The target is the sulfur transfer protein SirA from Megamonas.

Target sequence: MEILDARGLSCPEPVIMLSKAMMSKENKYQMIVDSPTAKENVSNYGKKQGYNVNITEQNGEYTLTFTK

Starting minibinder: PSEEELIREELEREIRKMLERLKEKFGLSPEQVERLYRQVRRYVEEAIEEGFSEEQLRDFLEVIYDTFENELREHPFYFRLAG

All structures and binding changes described here are computational predictions, not experimental observations.

Q: Binder D59 only grazes target M23, while binder E71 rests against target C11 and hydrogen-bonds to N41. Is the D59->E/E71->V design predicted to bind more tightly than the starting one?

A: Yes, more tightly, and it becomes the incumbent, the design that further mutations build on. E59 lies against target M23 and forms a salt bridge with K25, probably thanks to its longer reach. V71 keeps only the C11 contact. Either mutation could account for the gain.

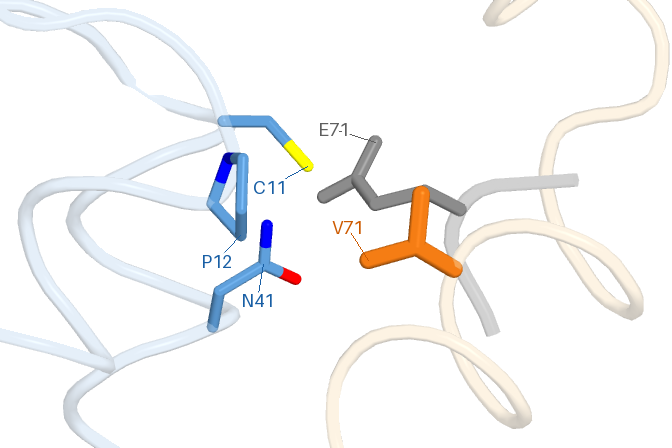
E71->V beside target C11, P12 and N41, with the old side chain gray, the new one orange and target residues blue. In every panel, a dashed line is a polar contact in that particular model; some don't hold up in repeat predictions, and the text doesn't count them.

Q: Binder V63 touches target Y45. Would V63->N make predicted binding weaker or stronger?

A: Stronger, and this is the new incumbent. N63 trades that contact for a hydrogen bond to target S19, suggesting that an amide suits the nearby hydroxyl. Binder E50 also settles against target K20.

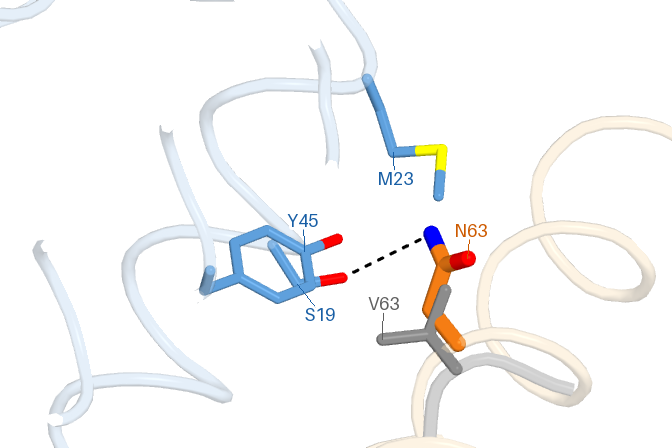
V63->N with target S19, M23 and Y45.

Q: Binder F60 covers target I16, S19 and K20, and binder V71 touches target C11. Does F60->R/V71->M sacrifice binding strength?

A: Yes, predicted strength falls sharply, and the incumbent stays. The binder cannot be placed reliably. A charge in a largely nonpolar contact is a plausible cause, but the two mutations are not separated.

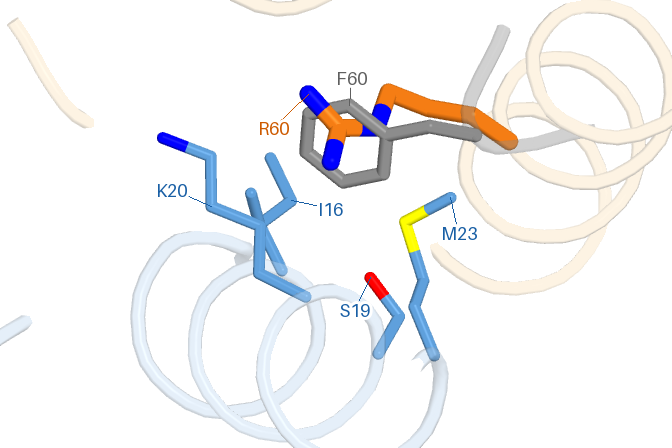
F60->R with target I16, S19, K20 and M23.

Q: Binder A47 brushes target K20, and binder T67 sits against target V15 and I16. Does the A47->Y/T67->V design bind more tightly than the incumbent?

A: No, far less tightly in the prediction, so it is dropped. Y47 meets target K20, and V67 meets target V15 and Y45. Binder E50 and F60 lose their packing against K20, and binder N63 its bond to target S19. The bulky tyrosine may crowd K20, though neither mutation is tested alone.

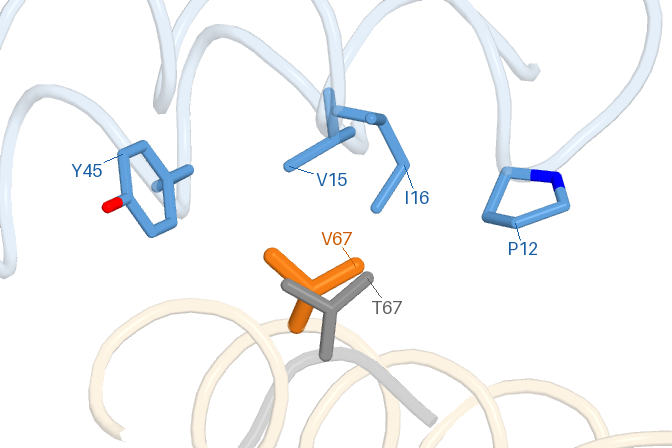
T67->V with target P12, V15, I16 and Y45.

Q: Binder F60 spans target I16, S19 and K20, while binder I64 just reaches I16. Would the F60->Y/I64->S design bind more weakly or more strongly?

A: Much more weakly, the model predicts, and the incumbent holds. Y60 contacts target I16, K20 and M23, and S64 still skims I16. Binder N63 loses its hydrogen bond, and binder E50 and Y78 stop packing against target K20 and C11, respectively. Added polarity near I16, from either mutation, may be responsible.

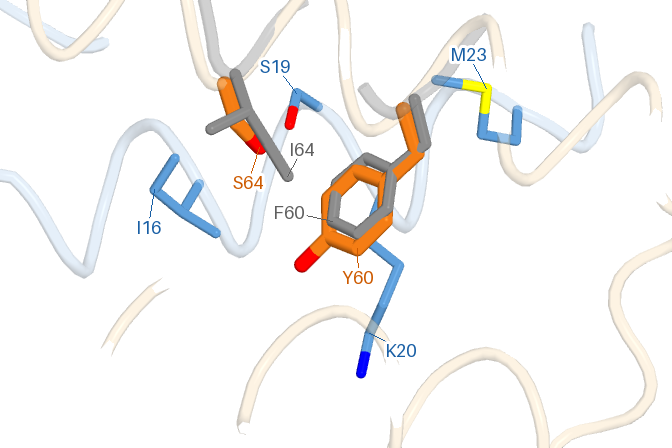
F60->Y/I64->S with target I16, S19, K20 and M23.

Q: Binder Y43 lies against target E13 and I16 and hydrogen-bonds to E13. Does Y43->F sacrifice binding strength?

A: Yes, computed strength drops, and the mutation is set aside. F43 touches both residues, and binder Q56 picks up target M23, but the hydrogen bond is gone. The hydroxyl's pairing with the E13 carboxylate probably matters.

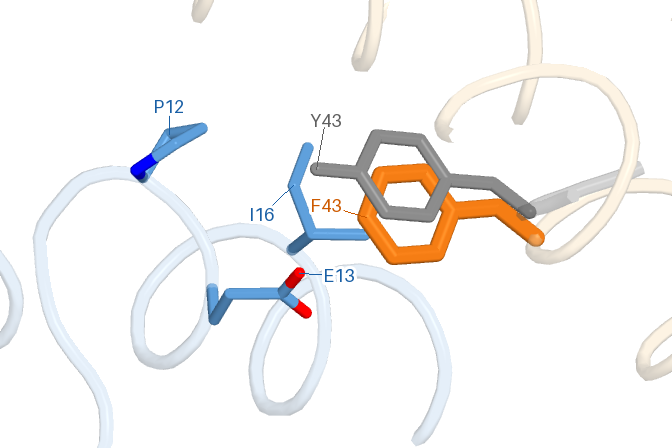
Y43->F with target P12, E13 and I16.

Q: Binder E31 makes no lasting contact with the target. Does the E31->L design bind more tightly than the incumbent?

A: No, it is predicted to bind about as tightly, so E31 stays. Leucine also makes no consistent contact, which likely explains the indifference.

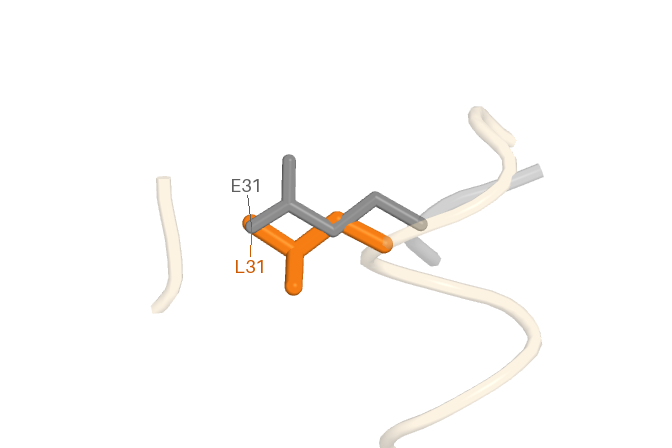
E31->L, with no target residue near enough to draw.

Q: Binder F52, in a loop, leans on target K20 and M23. Would F52->W make binding weaker or stronger?

A: Weaker, by prediction, and the incumbent stands. W52 keeps both contacts and binder Q56 gains one with M23, but binder E50 loses its packing against K20 and binder N63 its bond to target S19. The larger ring may disturb the surrounding fit.

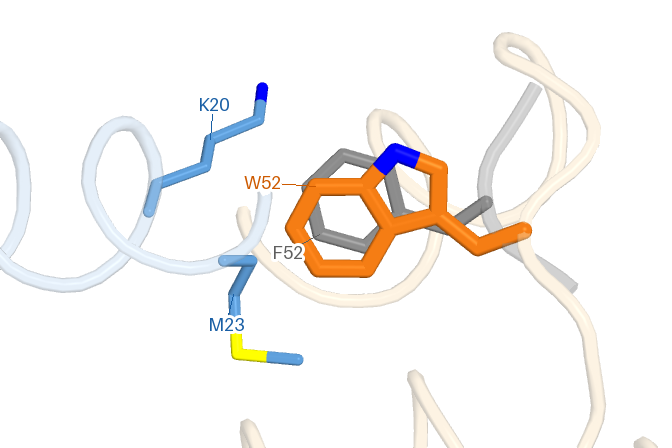
F52->W with target K20 and M23.

Q: Binder F60 rests on I16, S19 and K20 of a target helix. Does F60->V sacrifice binding strength?

A: Yes, the predicted loss is large, and F60 is retained. No trustworthy bound arrangement emerges. Valine is nonpolar, but presumably too short to cover the same surface.

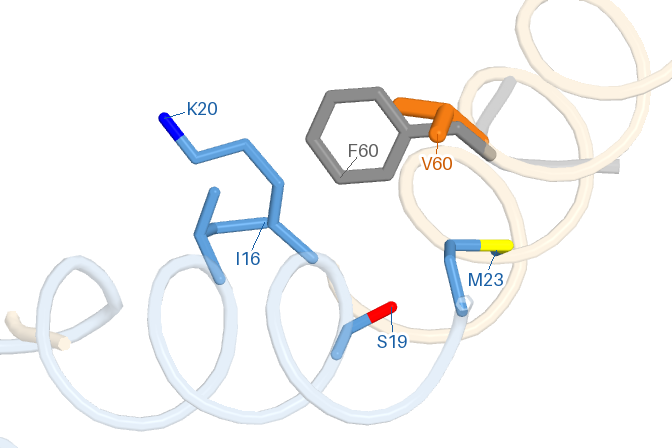
F60->V, overlaid on the earlier design's pose, with target I16, S19, K20 and M23.

Q: With leucine replacing the ring that covers target I16, S19 and K20, does the F60->L design bind more tightly than the incumbent?

A: No, its modelled binding is far weaker, and it is discarded. L60 touches only target M23, while binder E50 and Y78 lose their packing against target K20 and C11, respectively. Hydrophobicity alone seems insufficient without phenylalanine's broad, flat shape.

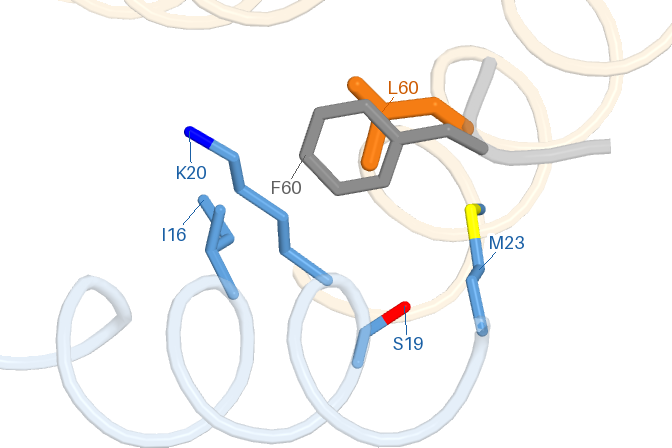
F60->L with target I16, S19, K20 and M23.

Q: Binder T67 contacts target V15 and I16. Would T67->I make binding weaker or stronger?

A: Stronger, the model predicts, making this the incumbent. I67 keeps both contacts and adds target Y45. A larger side chain with no hydroxyl probably suits this nonpolar patch better.

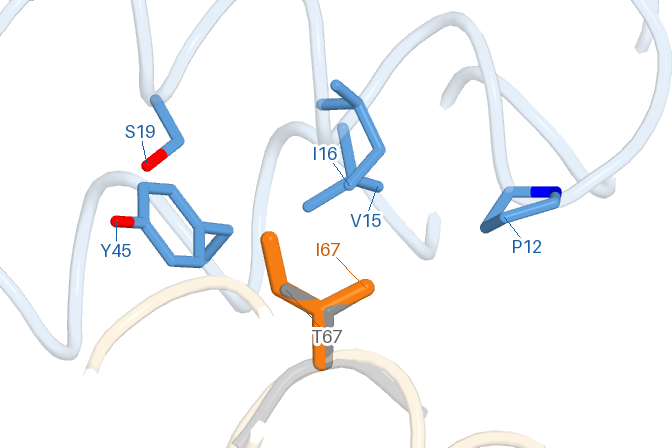
T67->I with target P12, V15, I16, S19 and Y45.

Q: Binder F52 touches target K20 and M23, while binder E59 touches M23 and pairs with target K25. Does F52->N/E59->D sacrifice binding strength?

A: Yes, predicted strength is lost, and neither mutation is kept. N52 retains only M23, and D59 has no stable partner. Binder A47 gains contact with K20, and binder Q56 and N63 hydrogen-bond to the target's M23 backbone and Y45, respectively. The missing salt bridge, the reduced nonpolar contact or both may outweigh these additions.

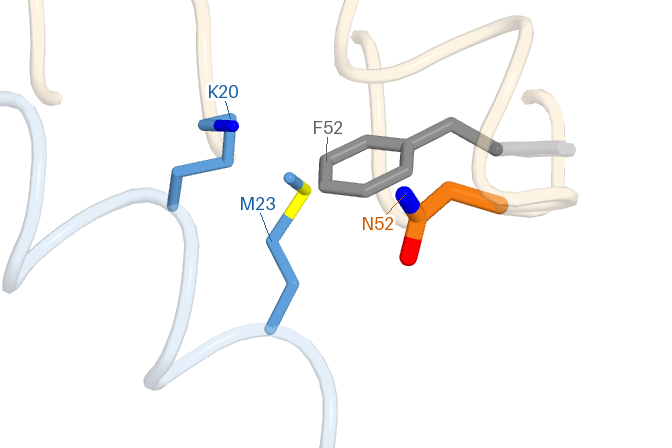
F52->N with target K20 and M23.

Q: Binder E34 has no regular partner on the target. Does the E34->R design bind more tightly than the incumbent?

A: No, computed binding is roughly equal, and the incumbent remains. R34 finds no partner either, so its reversed charge probably matters little to the target.

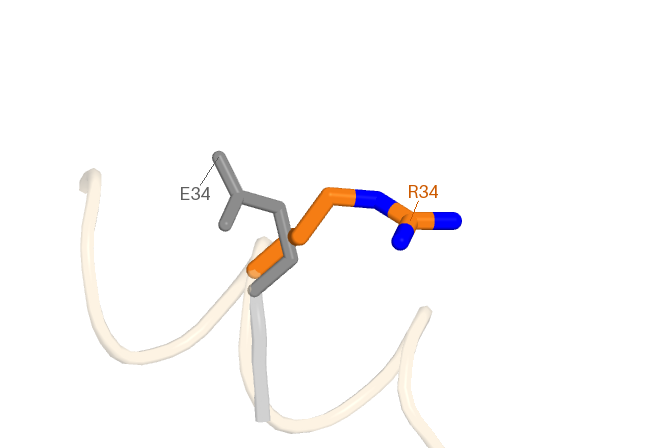
E34->R, with no target residue near enough to draw.

Q: Binder Y43 still touches target E13 and I16 and hydrogen-bonds to E13. With binder I67 now present, would Y43->F make binding weaker or stronger?

A: Weaker again in the prediction, so Y43 stays. F43 preserves the packing without the hydrogen bond, and binder F60 loses contact with target S19. The same result in two backgrounds strengthens the case for the hydroxyl.

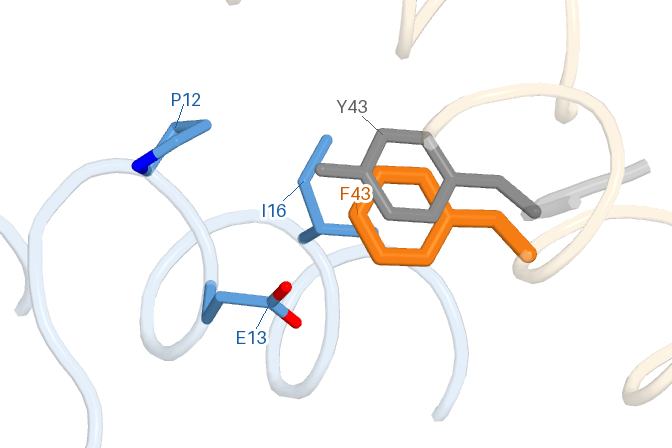
Y43->F with target P12, E13 and I16.

Q: Binder F52 sits against target K20 and M23. Does F52->L sacrifice binding strength?

A: No, predicted strength improves, and this design becomes the incumbent. L52 touches only M23, but binder Q56 now nestles against M23 and hydrogen-bonds to its backbone. The smaller side chain may make room for Q56 while preserving nonpolar contact.

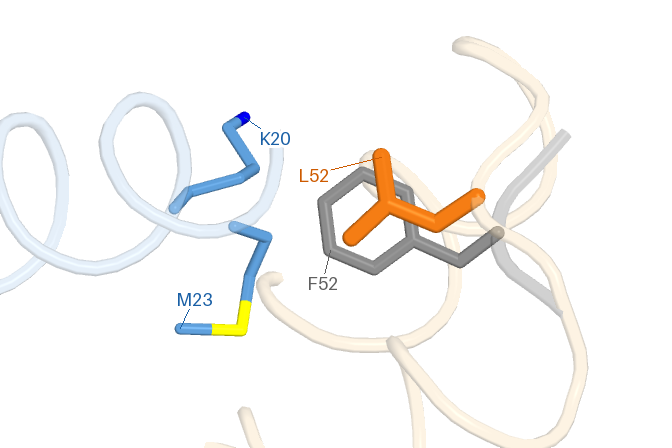
F52->L with target K20 and M23.

Q: Binder E50 lies along target K20 and forms a salt bridge with it. Does the E50->D design bind more tightly than the incumbent?

A: No, it is expected to bind about as tightly, and E50 is kept. D50 holds the salt bridge without the packing. Binder L52 gains contact with K20 while binder E46 loses its bridge to it, and these changes may roughly cancel.

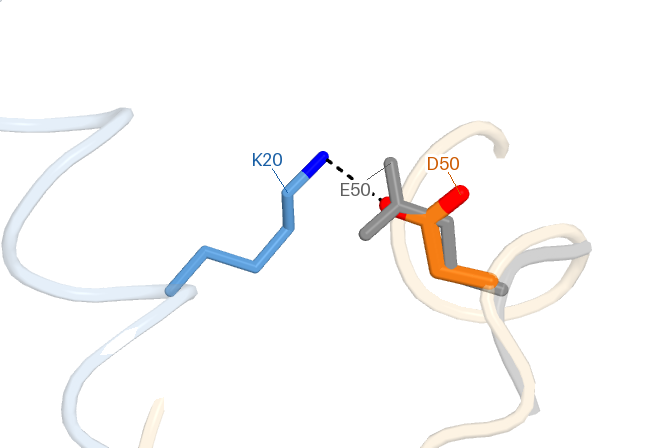
E50->D with target K20.

The best design carries F52->L/D59->E/V63->N/T67->I/E71->V and is predicted to bind far more strongly than the starting one.

Its sequence: PSEEELIREELEREIRKMLERLKEKFGLSPEQVERLYRQVRRYVEEAIEEGLSEEQLREFLENIYDIFENVLREHPFYFRLAG

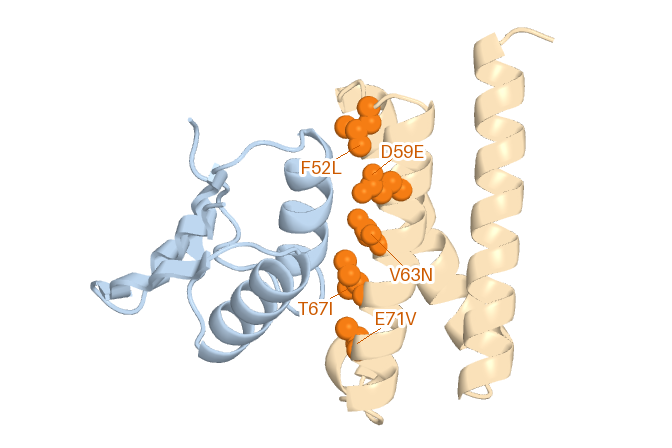
The final complex, with the target pale blue, the binder pale orange and the mutated side chains as orange spheres.

For this target, the predictions favor a nonpolar core built around binder F60, whose ring covers target I16, S19, K20 and M23. They also favor isoleucine at binder position 67, against target V15, I16 and Y45, and a medium-sized leucine at binder position 52, against target M23. Further packing comes from binder I64 on target I16, binder F68 and Y78 on target P12, and binder V71 on target C11.

Around that core, they favor matched polar groups: binder Y43 for target E13, binder N63 for target S19, and perhaps binder Q56 for the target M23 backbone. Salt bridges join binder R42 to target E13, binder E46 and E50 to target K20, and binder E59 to target K25, although the gain from E59 and V71 is seen only as a pair.

Mutations at binder positions 31 and 34, off the interface, make little computed difference. The predictions argue against replacing binder F60 with a smaller or, less certainly, a more polar residue, against enlarging position 52 to tryptophan, and against removing the Y43 hydroxyl.